Shaping a minibinder against lumazine synthase

The target is 6,7-dimethyl-8-ribityllumazine synthase from a Phycisphaerae bacterium: MQSGSSTTSSASELKVAIITSSYHDNITGELSRGAETAFLEAGGLPEHCIHVQAAGAWELPVLAKQLSQLNQVDAIVALGCIITGETTHDQVIGNAIAQGLMNVSLDWANPVSMGVLTCQTIEQAEARSSSTSSNKGREAMRAAINTAVTLKEFRQ

The starting design is an 81-residue minibinder: SDAEARRRQAVYNILRQFFQIVAPDDDDDFFDDFLDFLDDPSGDDAFGEFFDLLRDGDATFRDLFDLYMDYFNRFLDYLNR

Structure prediction before any mutation:
């Protein structure tokens, strides 16, 4: 029995940034569409959804840091794709990105969601970037919206 | 009443956000197991502790994360016992 719900709060008063890695761009493009669709479905305004392109997943934390310092959005969603097994360093890279994004969020005190796929195969990444409810970008945006709304409720 | 449900939803949103960052290969079943661990009636009132911090005007987002990591590490220890 699930406690609490993954229902999505209204995004009508939120501004968000989506940072999308260009590496594996067919997959990360679907993640970006999923994230944007989740924002719009929650009542977000198209003009309040800022898109930023990163060359690769490694650049996601520094771009998130710059966006947090500009402080013009309520939430950041960082999107990427790492196919593991190409080197023994793929897992280390994914962990470093997660720590970098977490540090940006904690320093900024606003949500930074990680929609970076770490999959063993492209087929797995395609499943997690489809237009269905399993799209990682969609899940990342919904978490960011809900957190942003919750923080606004409890900040004076 | 609905006030308790709203409190749990607010805490759920924060827990989901931290879980999403810390466990990037997240599995909804794993998160549900963590929530079940937090709801164990023989344990501490985790949701109450998070809600008290969430509404504390002096508490920071980093304070919430530190409490999250304390419970998450207890959960990992429980899984390894």
């Amino acid at each position: 029995m699930q406690s609490g719900s993954s229902t999505t709060s209204s995004a009508s008063e939120l501004k968000v940034a989506i940072i999308t890695s260009s590496y594996h761009d067919n997959i990360t493009g679907e993640l970006s569409r999923g994230a944007e669709t989740a924002f719009l479905e929650a009542g977000g305004l198209p003009e309040h959804c800022i898109h930023v392109q990163a060359a690769g997943a490694w650049e996601l934390p520094v771009l998130a840091k710059q966006l947090s310092q500009l402080n013009q959005v309520d939430a950041i969603v960082a999107l990427g794709c790492i196919i593991t097994g190409e080197t023994t360093h793929d897992q280390v890279i994914g962990n470093a990105i997660a720590q970098g994004l977490m540090n940006v969020s904690l320093d900024w005190a606003n949500p930074v969601s990680m929609g970076v796929l770490t999959c063993q195969t492209i087929e797995q990444a395609e499943a997690r970037s489809s237009s269905t409810s399993s799209n990682k970008g969609r899940e990342a945006m919904r978490a960011a919206i809900n957190t942003a709304v919750t923080l606004k409720e409890f900040r004076q | 009443s609905d006030a308790e449900a709203r409190r749990r939803q607010a805490v759920y949103n924060i827990l989901r956000q931290f879980f999403q960052i810390v466990a990037p290969d997240d599995d909804d079943d794993f998160f549900d197991d963590f929530l079940d661990f937090l709801d164990d009636p023989s344990g501490d009132d985790a949701f109450g502790e998070f809600f008290d911090l969430l509404r504390d005007g002096d508490a920071t987002f980093r304070d919430l994360f530190d409490l999250y990591m304390d419970y998450f590490n207890r959960f990992l220890d429980y899984l390894n016992r």

The site spans a target helix carrying M102, L106 and D107, a strand running through V112, S113 and M114, and another helix carrying T147, T150 and F154. The binder's first helix lies across these elements, its third meets F154, and its fourth covers L106. Nothing here was measured: structures and binding effects alike are computational predictions. Each mutant is built from, and compared with, the best design so far, called the working design. Every change is to the binder.

1. Problem: What do F18N in the first helix and L35M and D39E in the second do together? Solution: They are predicted to diminish binding sharply, leaving no reliable bound structure, and are dropped. F18 only grazes target L106, and the other two have no lasting target contact. A polar asparagine might disturb the binder's own packing, but the contacts do not explain the loss.

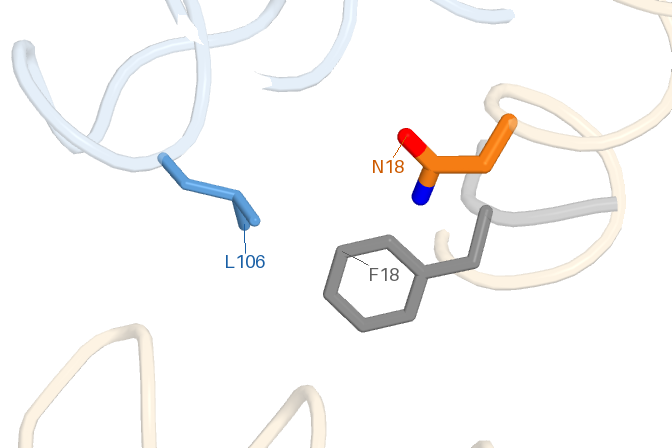
F18N beside target L106, with the mutant overlaid on the earlier pose, the old side chain gray, the new one orange and target residues blue. Throughout, dashed lines are the polar contacts of just the one model drawn; some don't hold up in repeat predictions, and the text doesn't count them.

2. Problem: How does the design respond to Q17E with R62L, in its first and fourth helices? Solution: Predicted affinity decreases steeply, and no binding pose can be trusted. Q17 hydrogen bonds to target S113, T147 and the V112 backbone, while R62 forms a salt bridge with target D107. Glutamate lacks glutamine's hydrogen bond donor and leucine has no charge, so either could be responsible.

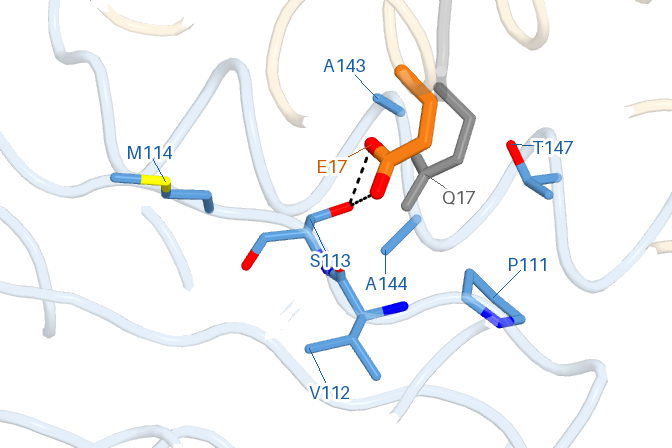
Q17E with target P111, V112, S113 and T147.

3. Problem: What happens with N13A, I14V and F65M? Solution: The mutant comes out far behind in the prediction, with its placement uncertain. N13 hydrogen bonds to target T150, I14 rests against that same threonine, and F65 covers target M102 and L106. All three side chains shrink, which plausibly loosens the fit on both target helices.

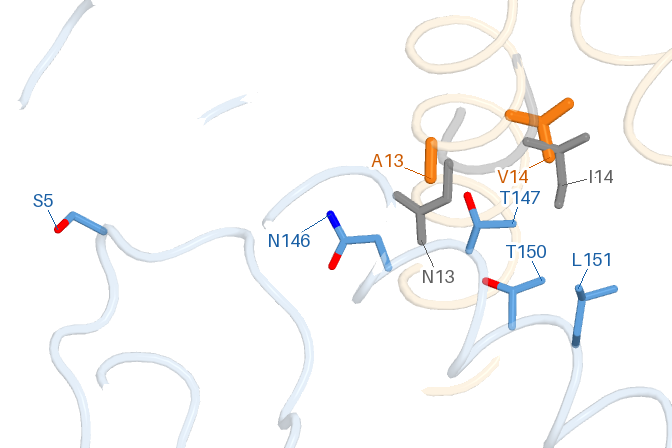
N13A and I14V with target N146, T147, T150 and L151.

4. Problem: What comes of adding aromatics through R8F in the first helix and D26Y in the following loop? Solution: Predicted binding is essentially unchanged, so the working design stays. D26 only brushes target K136, and neither new ring finds a lasting partner on the target.

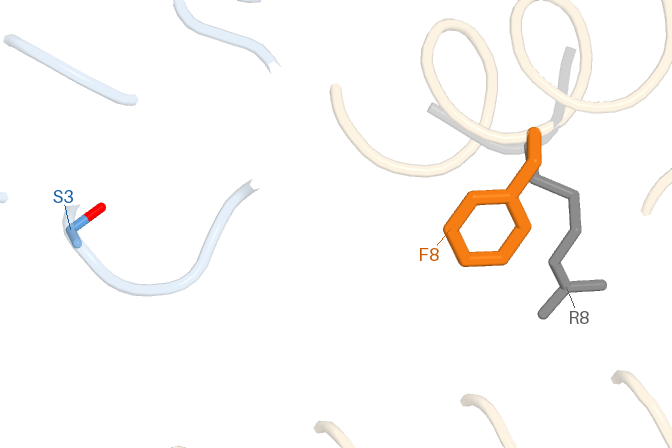
R8F with target S3.

5. Problem: How do I21A and D39H fare? Solution: They are expected to hurt badly, and the complex cannot be modelled with confidence. I21 leans on target M102, whereas D39 has no regular target contact. Cutting isoleucine back to a methyl group is the likelier cause, though it is not tested alone.

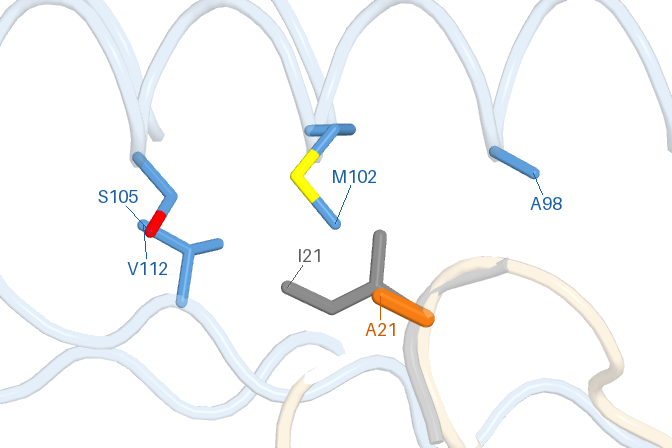
I21A with target A98, M102, S105 and V112.

6. Problem: What is the effect of Y12R, I21R and L54V? Solution: The modelled interaction gets much weaker, with no dependable pose. Y12 lies against target G4 and S5, I21 against M102, and L54, in the third helix, against T150 and F154. A charged arginine may suit the greasy methionine poorly, and valine has less reach than leucine, but their effects cannot be separated.

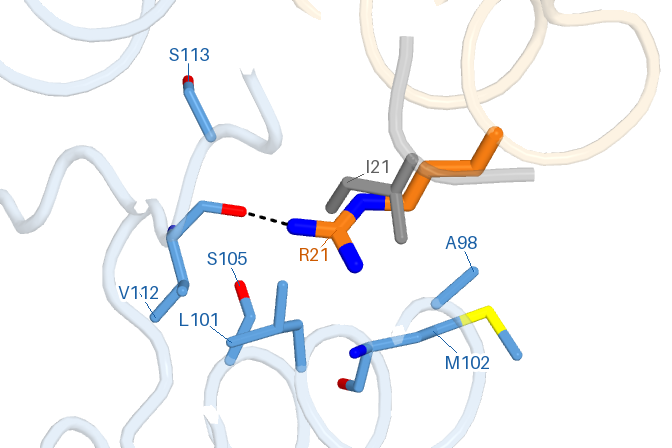
I21R with target A98, L101, M102 and V112.

7. Problem: What does P24L do in the loop after the first helix? Solution: It is predicted to diminish binding and is set aside. Leucine still touches target M114, but the backbone hydrogen bond to K136 disappears, as does binder L54's contact with T150. New contacts with target M1 and S6 do not appear to compensate. Proline's rigidity may help position this loop.

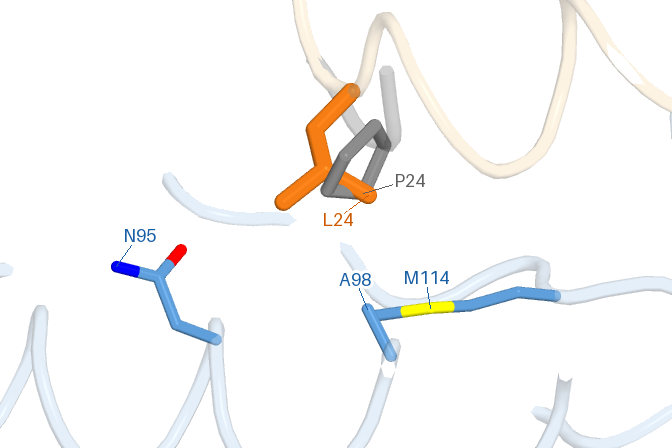
P24L with target N95, A98 and M114.

8. Problem: How does I21T combine with F61L in the fourth helix? Solution: The pair comes out behind in the prediction and is not kept. T21 still meets target M102, and L61 holds L106 and A109 but loses L151. Elsewhere, binder Q17 leaves P111, and Q20 gives up S113 and its hydrogen bond to the M114 backbone. The smaller side chains may shift how the first helix sits on the strand.

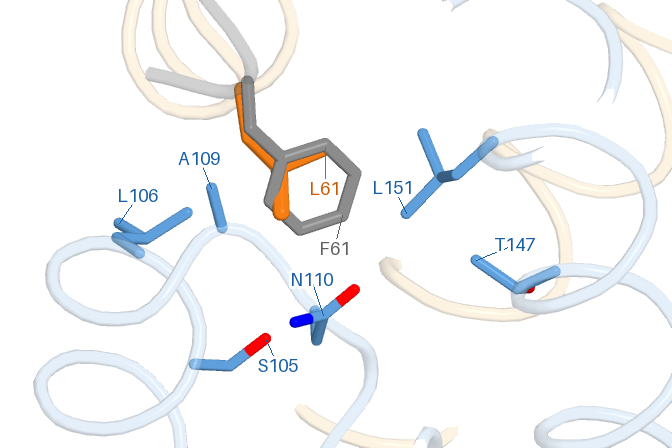
F61L with target L106, A109 and L151.

9. Problem: Does D32F in the second helix alter binding? Solution: The prediction stays level, and the change is left out. Neither aspartate nor phenylalanine engages the target consistently, so the extra hydrophobic surface seems to go unused.

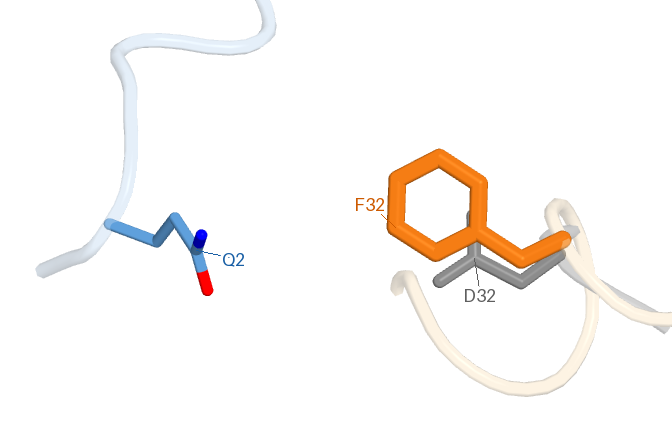
D32F with target Q2.

10. Problem: What follows from Q17P in the first helix? Solution: Predicted affinity decreases drastically, and no credible complex emerges. Proline cannot make Q17's side-chain hydrogen bonds to target V112, S113 and T147. It also lacks a backbone NH, so it probably distorts the helix in the middle of the interface.

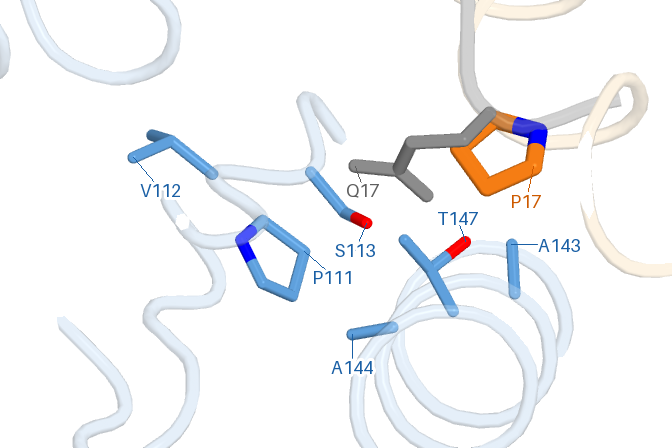
Q17P with target P111, V112, S113 and T147.

11. Problem: What about Q20L in the first helix with F72Y in the fourth? Solution: Together they are predicted to boost binding, and both enter the working design. Q20 had touched target S113 and hydrogen bonded to the M114 backbone; L20 only skims M114, E139, A140 and A143. Position 72 stays clear of the target. Farther off, the backbones of binder L53 and L54 gain hydrogen bonds to target R155. A slight reseating may explain the gain, but neither change can claim it alone.

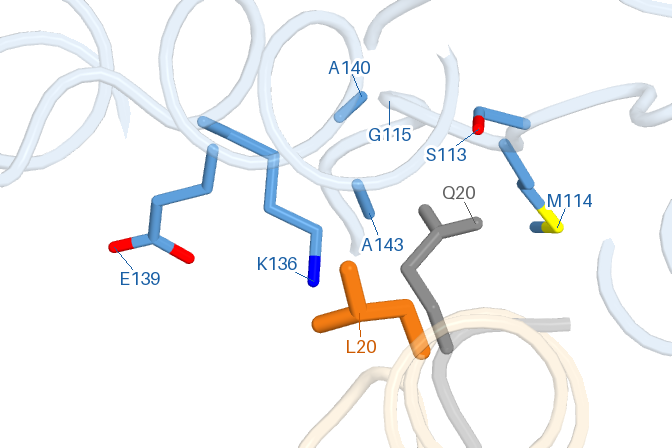
Q20L with target S113, M114, E139, A140 and A143.

12. Problem: How do F51Y, L54E and A59L play out in and just after the third helix? Solution: They are expected to hurt severely, leaving the pose in doubt, and are discarded. F51 and L54 both press against target F154, and the backbones of L54 and A59 hydrogen bond to R155. Placing a charged glutamate against that aromatic ring is a likely cost, although the other changes may contribute.

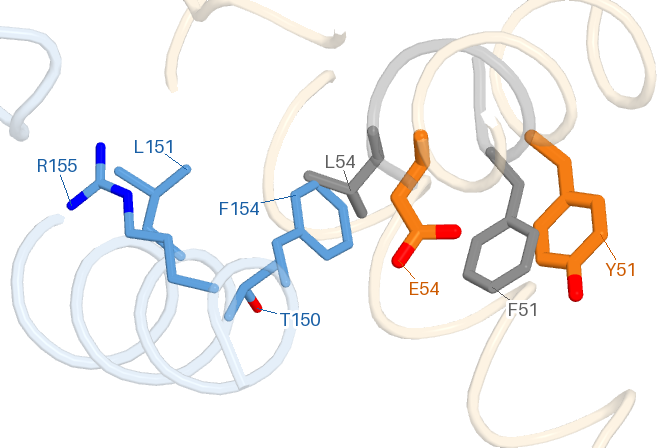
L54E and F51Y with target T150, L151, F154 and R155.

13. Problem: What does Q17F do on its own? Solution: Predicted affinity increases, and F17 joins the working design. Glutamine's hydrogen bonds to target S113 and the V112 backbone give way to a ring lying against P111, V112, S113 and T147. Binder F61 also gains contact with S105. Covering this patch seems to be worth more than hydrogen bonding to it, and phenylalanine, unlike proline, fits readily into a helix.

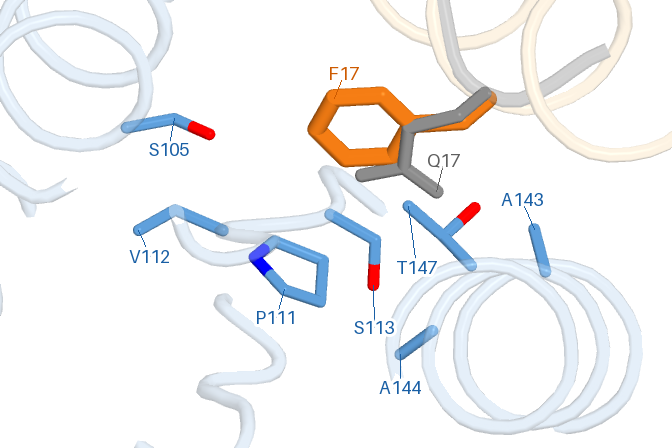
Q17F with target P111, V112, S113 and T147.

14. Problem: Where do F17I, L54K and F61W take the design? Solution: It comes out far behind in the prediction, without a trustworthy pose, so none is retained. Isoleucine offers less surface to the patch around target P111, lysine brings positive charge near F154 and R155, and tryptophan may crowd the space F61 fills between L106 and L151. Any of these could matter.

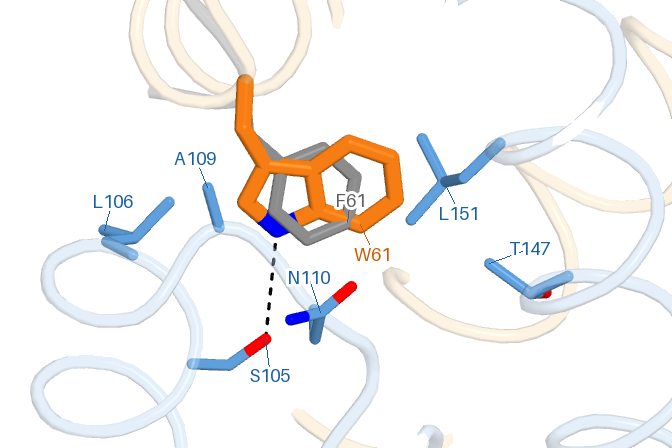
F61W with target S105, L106, A109 and L151.

15. Problem: What happens when I21T and F61L are combined with R55T in the third helix? Solution: The modelled interaction gets stronger, and all three are carried forward. T21 keeps target A98, M102 and M114, while L61 keeps L106 and A109 but releases S105 and L151. T55 settles against F154, which arginine only grazed. Binder F17 now reaches M102, though D28 comes near the like-charged target E139. Two of these changes lost ground in mutant 8, so the difference may lie in R55T or in the changes adopted since, such as Q17F.

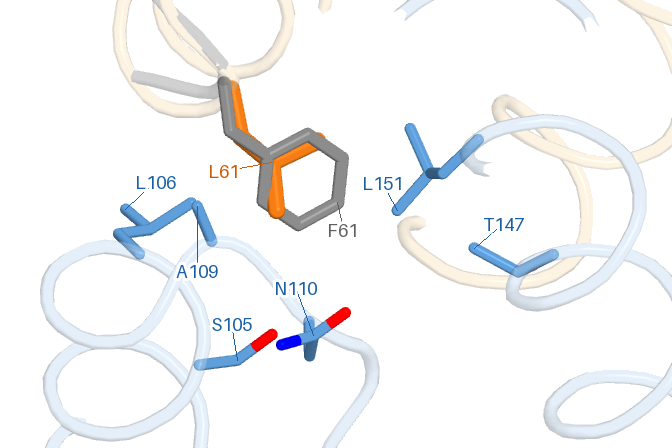
F61L with target S105, L106, A109 and L151.

16. Problem: How does Q9N, early in the first helix, compare? Solution: Predicted affinity holds about steady, and Q9 stays. Glutamine by now only flicks the target's N-terminal loop, and the shorter asparagine just brushes S6. Binder Y12 and D32 gain hydrogen bonds to the backbones of G4 and S3 with no evident benefit, perhaps because this tail is flexible.

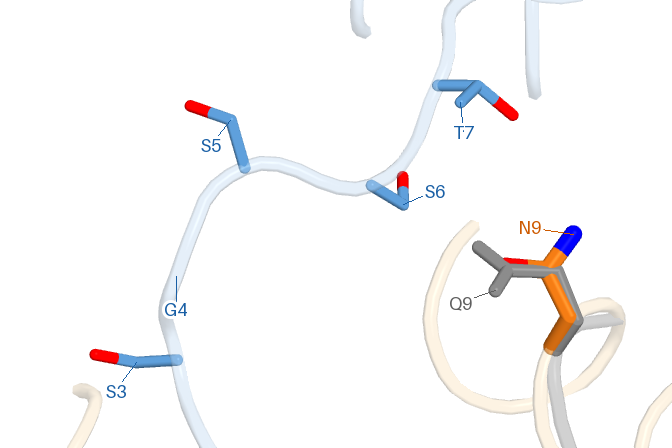
Q9N with target residues S3 through T7.

17. Problem: What do the neighboring changes L20M and T21L bring? Solution: The modelled interaction gets weaker, and neither is adopted. M20 sits more firmly on target E139 and A140, but L21 loses A98 while keeping M102 and M114. Binder F17 also loses M102, suggesting that the longer side chains may nudge the helix out of place.

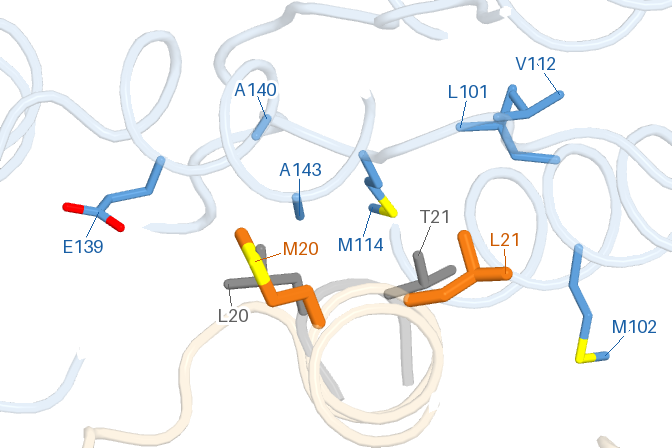
T21L and L20M with target M102, M114, E139 and A140.

18. Problem: What difference does T55L make in the third helix? Solution: The prediction shows little difference, so T55 remains. Leucine touches target F154 as threonine does, while binder L54 slips off T150. The position appears to accept either side chain.

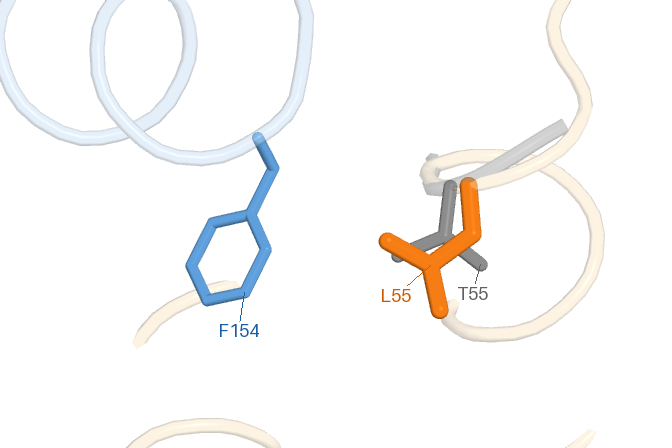
T55L with target F154.

19. Problem: How does L54F affect the design? Solution: It is expected to hurt, and L54 is retained. Phenylalanine preserves the contacts with target T150, F154 and R155. However, binder T55 loses F154, and the backbone hydrogen bonds from N13 to T147 and from L53 to R155 disappear. The larger ring probably pushes nearby residues away from their partners.

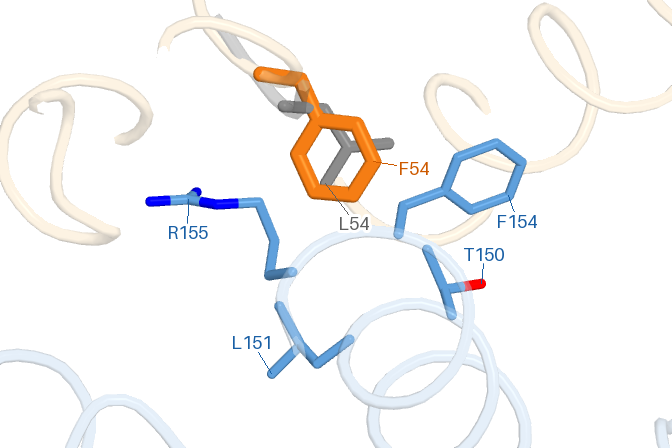
L54F with target T150, L151, F154 and R155.

The best design is mutant 15, which carries Q17F, Q20L, I21T, R55T, F61L and F72Y and comes out far ahead of the start in the prediction, with a confidently modelled interface: SDAEARRRQAVYNILRFFFLTVAPDDDDDFFDDFLDFLDDPSGDDAFGEFFDLLTDGDATLRDLFDLYMDYYNRFLDYLNR

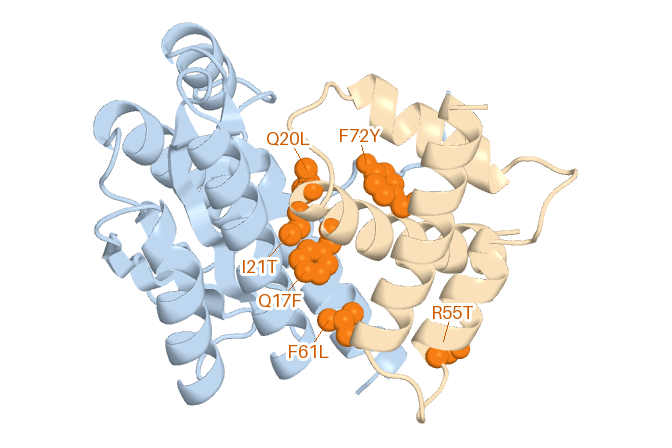
The whole final complex, with the target pale blue, the binder pale orange and side chains that differ from the start as orange spheres.

What does this target want from a binder? The predictions favor phenylalanine at binder position 17, covering target M102, P111 to S113 and T147, and leucine at 54, against T150 and F154. They favor proline over leucine at 24 and accept threonine or leucine at 55. L20, T21 and L61 do well in this combination, though none is tested alone.

The best model also retains hydrophobic I14 on target T150, F51 on F154, and F65 on M102 and L106. Its polar anchors include N13 at T150, R62 at D107, and backbone hydrogen bonds to R155 from the third helix and the following loop.

The predictions argue against proline at 17 and the extra bulk of phenylalanine at 54. Charged residues at 17, 21 or 54 also look risky, although they appear only alongside other changes. Aromatics at 8, 26 and 32, which find nothing on the target to rest against, bring no predicted gain.